A binder for this site on a short-chain dehydrogenase from Clostridia has to meet two kinds of chemistry at once. A helix presents a cluster of negatively charged aspartates, while the neighboring loops offer aromatic rings, aliphatic side chains and polar backbone groups.

Target sequence: MSKFEFGIIENFENDKWYSKYEPEKYNCVSVNDDTIDKIMEGYHDELAKIKTYFQTKSQEGRGIDYAGVTLIPPESLEGFLAVIKKANERLKDKELEDLVKKINEAKACGKHIICYGL

Starting binder sequence: DRELVKDFIVALREYDNAEEGYAELKAVLRAIVDRLRDPVVRAALRAHVDQLGEDPPSPEVVEILRDIARDFLQ

In silico complex, binder last:
Amino acid sequence: MSKFEFGIIENFENDKWYSKYEPEKYNCVSVNDDTIDKIMEGYHDELAKIKTYFQTKSQEGRGIDYAGVTLIPPESLEGFLAVIKKANERLKDKELEDLVKKINEAKACGKHIICYGL
Amino acid sequence: DRELVKDFIVALREYDNAEEGYAELKAVLRAIVDRLRDPVVRAALRAHVDQLGEDPPSPEVVEILRDIARDFLQ
């Protein structure tokens, strides 16, 4: 069963490439890929407005990479949180509740979230 | 096919991160591709899996495979 992993980068390094698959390093919470599929189907346009980076700060992008590493900067966490909360009003998924807590933790500390797709 | 493509992406990540055993990991990738029913995506993935070495992975080929699989799922 495939899962996305969402963690917090405690000490973000601007020049680092976050390409290695090491979710244990960032104390991640997991969200089942079927749940992610529902969010991407229902909120694709909203996710596409969220500024992110793919693997490193020099690779600007939008939204979440299903098959790679996405960095969600602090300035984008409010928008990301809003999408997850809205999706969970319908889905009522425990894993999304845990993701909301992780996002709020990152927001409160002004830190990046690292998202590992499949 | 959607579930098989997800399995392929996970196996590809394992291949990309491995320090050894590339021949076995490549065989896993090929086995997943051979089970795909969509002939277009099967042919595209098979062609690039066959380009993978049995030594350390070629980053360019790995990214092509990832792009094909990502596009199928989106």

All structures and effects on binding are computed, and none has been confirmed by experiment. Each variant makes replacements in the baseline, the best binder so far, and is compared with it.

Initially, binder helix 1 places R2, E3 and K6 by the target's D33, D34 and D37, with I9 and R13 against target loops. Helix 4 brings R66, R70 and L73 to the target's D65, Y66 and A67.

The predicted effect of E3I/K6M/V10S on binding is strongly unfavorable. In the baseline, binder E3 lies near the like-charged target D34, K6 forms salt bridges with target D33, D34 and D37, and V10 grazes target S2 and L118. The variant has no reliable placement. Losing the lysine's charge is a plausible cause, but it is not tested alone.

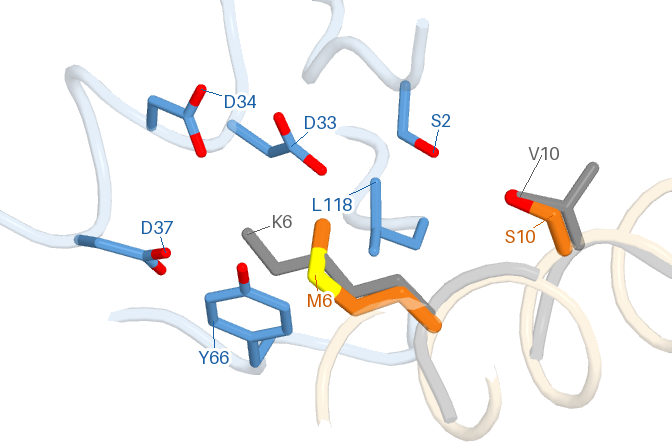
K6M and V10S overlaid on the earlier pose near target S2, D33, D34, D37 and L118, with old side chains gray, new ones orange and target residues blue. Dashes in these pictures mark polar contacts in a single prediction; the text counts only contacts that most of the models share.

Against the baseline, K6M/R66N loses heavily on predicted affinity. Methionine again removes the charge facing the aspartates, while asparagine shortens a side chain that rests on target A67. No dependable complex emerges, and the shared K6M casts suspicion on position 6.

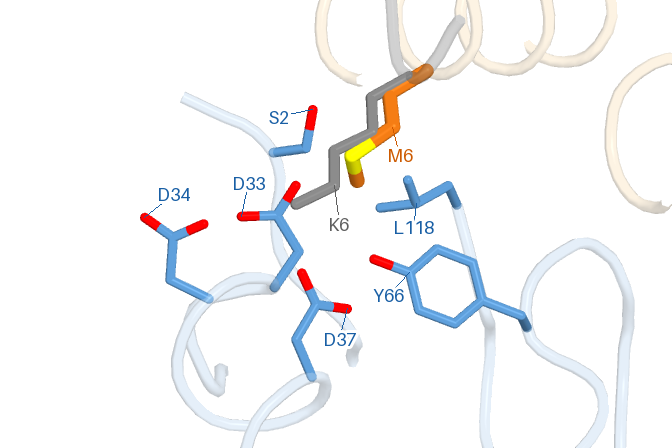
K6M overlaid on the earlier pose near target D33, D34, D37 and L118.

The K6E/I9V/R13F form is modelled to grip the target far less tightly. Glutamate brings negative charge to the acidic cluster, valine trims the side chain touching target A67 and L118, and phenylalanine displaces the arginine lying against target Y21 and L118. The binder's position becomes uncertain, and any of these could contribute.

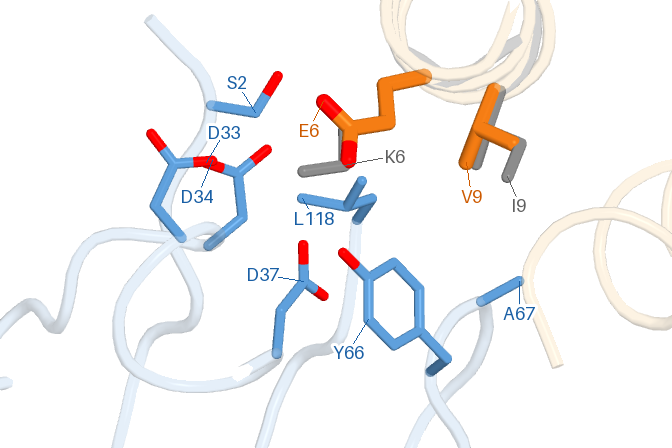
K6E and I9V overlaid on the earlier pose near target D33, D34, D37, A67 and L118.

E3R/I9L/N17Q is predicted to be strongly affinity-enhancing and becomes the baseline. Where E3 faced a like charge, binder R3 forms salt bridges with target D33 and D34 and a hydrogen bond to S2. L9 retains the packing on target A67 and L118. The longer Q17 lies against target Y21 and hydrogen-bonds to its backbone, whereas N17 hardly reached it. Binder R13 and Q74 also gain hydrogen bonds to the backbone of target G117 and I64, respectively. Charge reversal is an appealing explanation, although the replacements are not separated here.

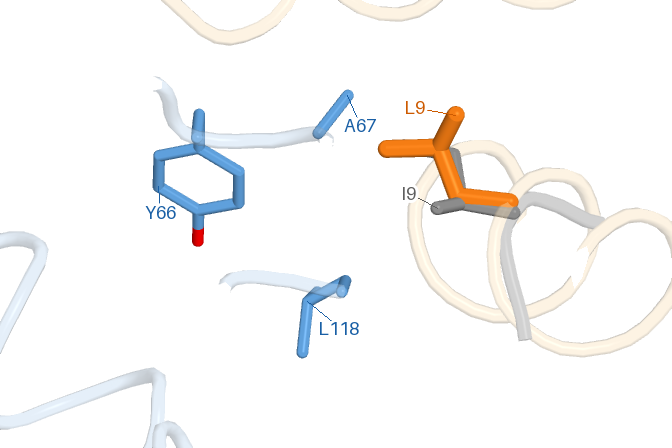
I9L beside target Y66, A67 and L118.

K6R/R13M/L73H is expected to be highly detrimental to binding. Arginine keeps the charge at position 6 but changes its shape, methionine cannot supply R13's side-chain hydrogen bond to target G117, and histidine is more polar than the leucine resting on target Y66. The complex is too uncertain to distinguish these effects.

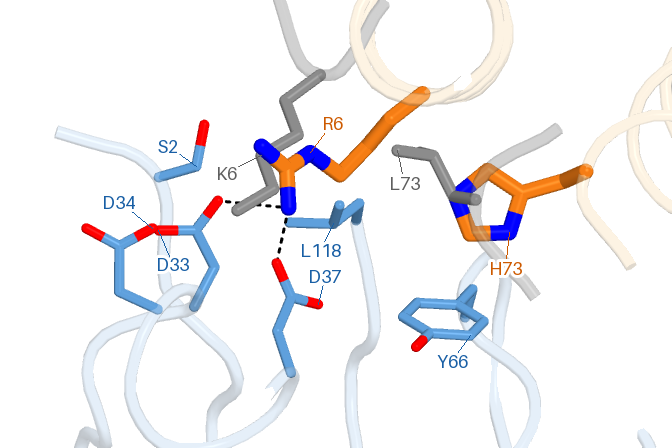
K6R and L73H beside target D33, D34, D37, Y66 and L118.

For R70K, computed binding holds about level, and the baseline stands. Lysine preserves the salt bridge to target D65 and the packing on A67, and also touches Y66, while binder Q74 loses its contacts with target I64 and Y66. Either positive side chain appears adequate here.

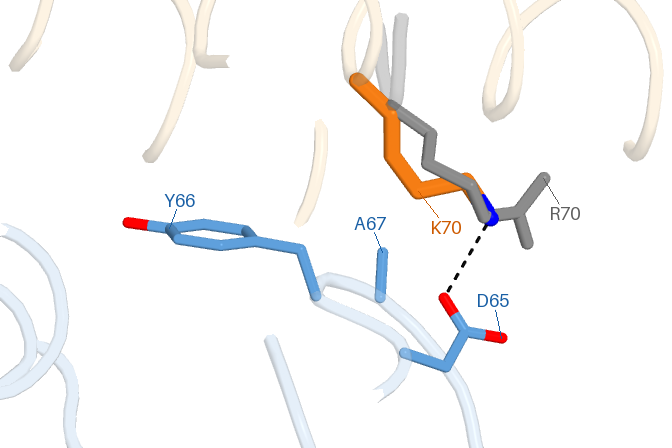
R70K beside target D65, Y66 and A67.

R3K/L9P has a very unfavorable predicted effect. Lysine retains the charge that R3 presents to target D33 and D34, but proline removes the leucine packed on target A67 and L118 and tends to break helices. Distortion of helix 1 could explain the lack of a credible pose, though R3K is not cleared.

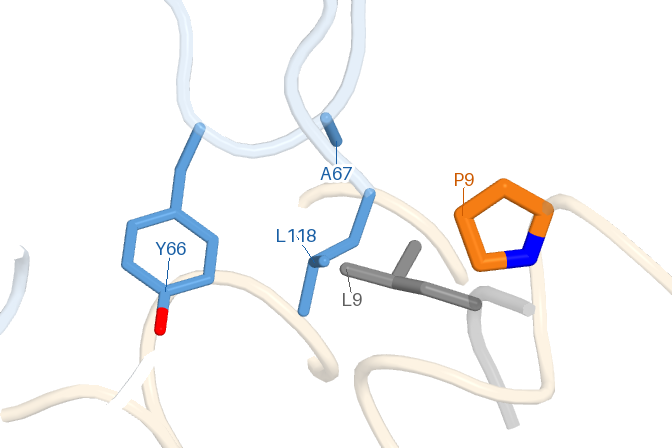
L9P overlaid on the earlier pose near target Y66, A67 and L118.

L9Y/Q74K falls far below the baseline in predicted affinity. Tyrosine still touches target A67 and L118, but binder R13 loses its packing on L118, and K74 gives up the glutamine's contacts with target I64 and Y66. The ring may be too bulky, or the loss may arise at the binder's terminus.

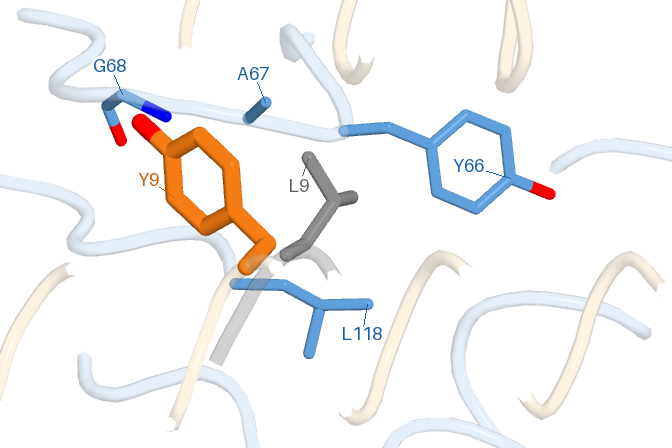
L9Y beside target Y66, A67, G68 and L118.

The A47F form is expected to hold the target about as tightly and is not retained. Position 47, in helix 3, makes no lasting target contact with either side chain. Elsewhere, binder V10 gains packing on target L118 and R13 gains hydrogen bonds to target K3 and Y21, while binder R3 loses target D34 and Q17 loses Y21. These shifts may offset one another.

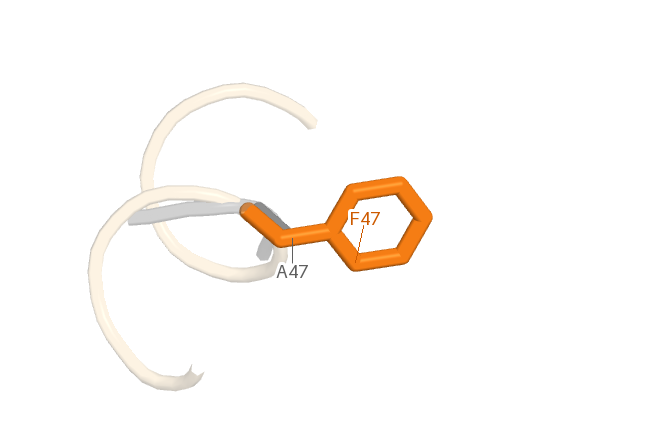
A47F with the old binder overlaid on the new pose and no target residue close enough to draw.

K6I is classed as severely affinity-reducing in the prediction. The binder's lysine packs on target D33 and L118 while pairing with D33, D34 and D37. Isoleucine is shorter and uncharged, and no reliable pose remains. This single replacement shows that K6 matters, probably for both its reach and its charge.

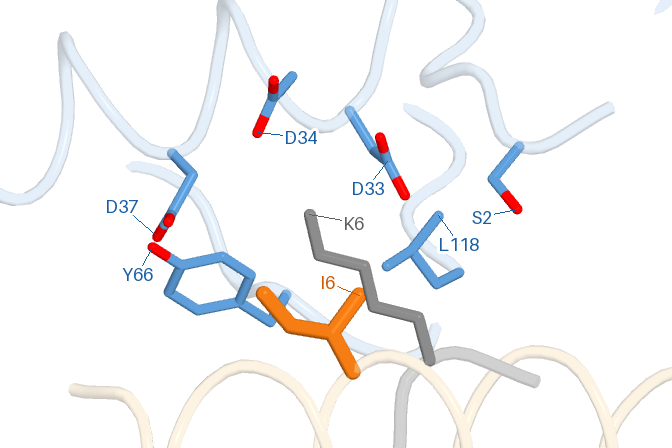
K6I beside target D33, D34, D37 and L118.

R13L/Q74L is predicted to harm binding greatly. Binder R13 packs on target Y21 and L118 and hydrogen-bonds to the G117 backbone, while Q74 lies on target Y66 and hydrogen-bonds to the I64 backbone. Leucine side chains can make neither bond, and the variant finds no settled position.

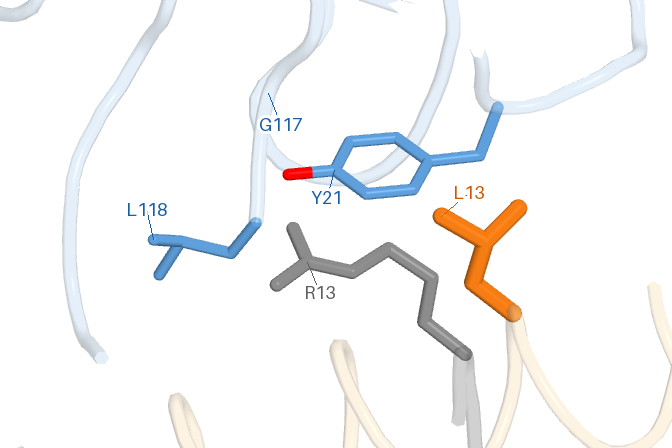
R13L beside target Y21, G117 and L118.

For P56R, binding is expected to rise, and the variant becomes the baseline. Neither residue at this loop position steadily touches the target. Binder Q17 and R66 gain hydrogen bonds to the backbone of target S19 and A67, respectively, while R13 loses its packing on target L118 and Q74 its bond to I64. The benefit appears indirect, and the contacts do not establish its cause.

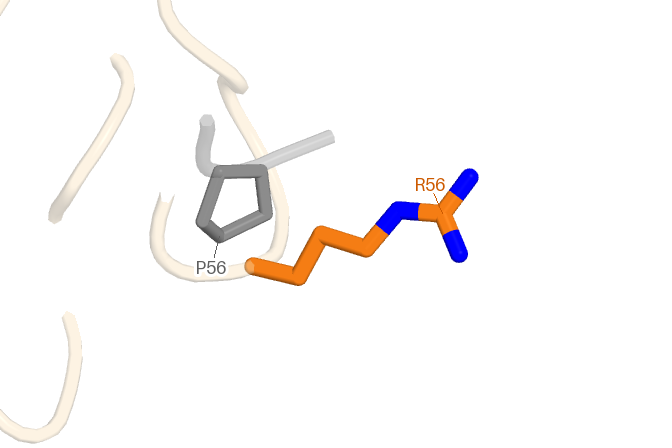
P56R with the old binder overlaid on the new pose and no target residue close enough to draw.

The computed effect of L9V/R70L/L73I is unfavorable. The smaller V9 keeps target L118 but no longer reaches A67. L70 packs on target Y66 and A67 but forfeits the salt bridge to D65, and I73 still touches Y66. Binder R66 also loses its hydrogen bond to target A67. Reduced packing and lost polar contacts may both contribute.

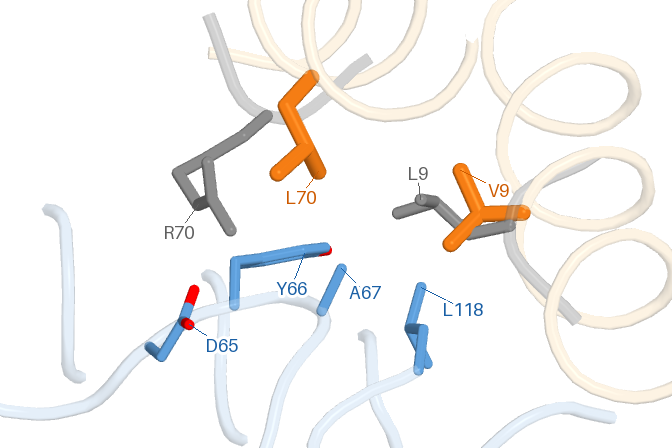
L9V and R70L beside target D65, Y66, A67 and L118.

L36I/Q74L beats the baseline on predicted affinity and is carried forward. Loop position 36 has no stable target contact before or after. Q74 by now only brushes target M40 and Y66, whereas L74 packs against Y66. This nonpolar contact may explain the gain, though L36I could contribute. The result also points toward R13L as the liability in R13L/Q74L, although the baseline differs.

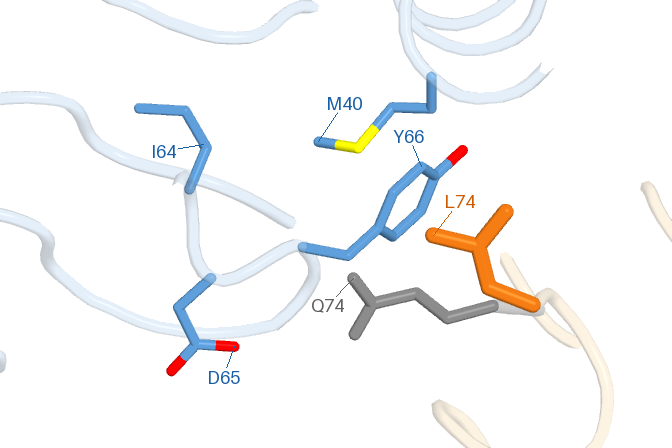
Q74L beside target M40, I64, D65 and Y66.

The R13K form is modelled to grip less tightly and is set aside. Lysine keeps the packing on target Y21 and the hydrogen bond to the G117 backbone, and even adds contact with L118, so the contacts do not explain the decline. Arginine's broad, flat end group may fit better.

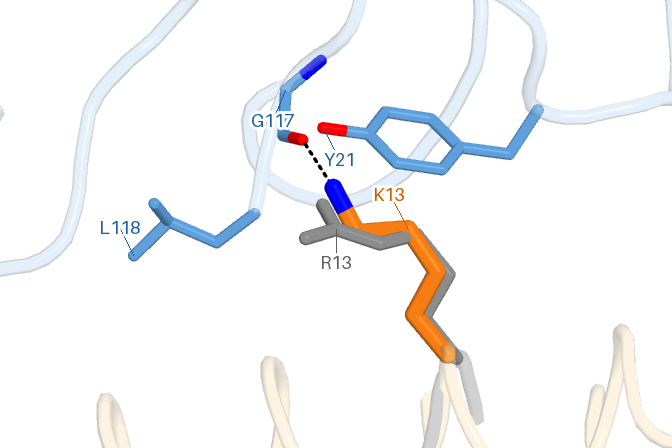
R13K beside target Y21, G117 and L118.

L9I/R13I/R66S is predicted to be sharply affinity-reducing. Position 9 returns to isoleucine, I13 cannot hydrogen-bond to target G117, and S66 is probably too short to keep the arginine's packing and hydrogen bond at target A67. Without a trustworthy pose, the loss cannot be apportioned.

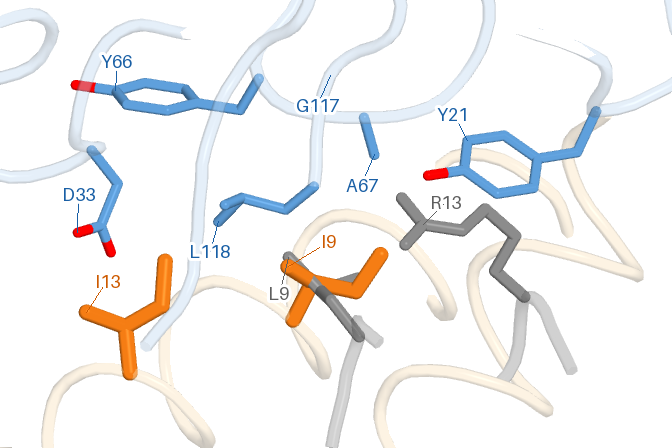
L9I and R13I overlaid on the earlier pose near target Y21, A67, G117 and L118.

R3E is expected to be detrimental to binding and is not kept. Binder R3 rests on target M1 and forms salt bridges with D33 and D34, whereas glutamate loses these and again places negative charge near D34. This isolated reversal supports a role for E3R in the earlier gain.

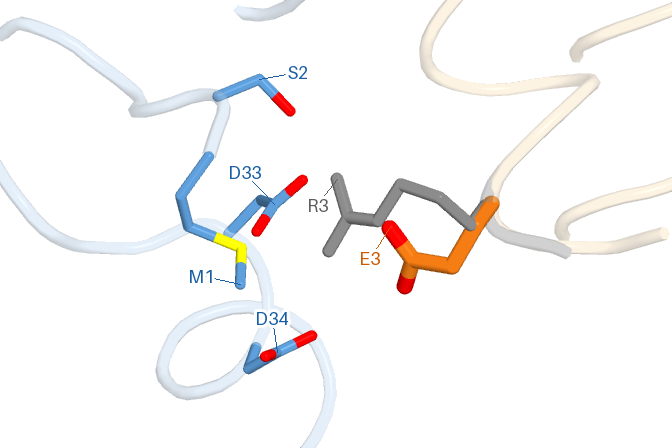
R3E beside target M1, S2, D33 and D34.

The best design carries E3R/I9L/N17Q/L36I/P56R/Q74L. It is predicted to bind far better than the starting binder, with a confidently modelled interface.

Final binder sequence: DRRLVKDFLVALREYDQAEEGYAELKAVLRAIVDRIRDPVVRAALRAHVDQLGEDRPSPEVVEILRDIARDFLL

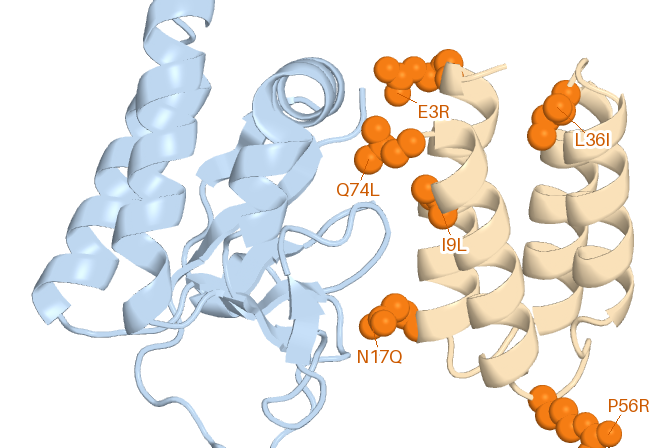
The final complex, with the target pale blue, the binder pale orange and side chains that differ from the start as orange spheres.

The predictions favor positive charge facing target D33, D34 and D37, supplied by binder R2, R3 and K6, with single replacements supporting R3 and K6. They favor leucine at binder position 9 against target A67 and L118, arginine at 13 against Y21 and G117, and glutamine at 17 reaching the S19 and Y21 backbone. At the binder's other end, R66 meets target A67, arginine or lysine at 70 pairs with D65, and L73 and L74 cover Y66. R56 helps without touching the target.

The predictions argue against acidic residues beside the aspartates, isoleucine at binder position 6 and even lysine at 13. On weaker evidence from combined replacements, they also disfavor other changes to K6, proline, tyrosine or valine at 9, nonpolar residues at 13, shorter side chains at 66 and loss of charge at 70.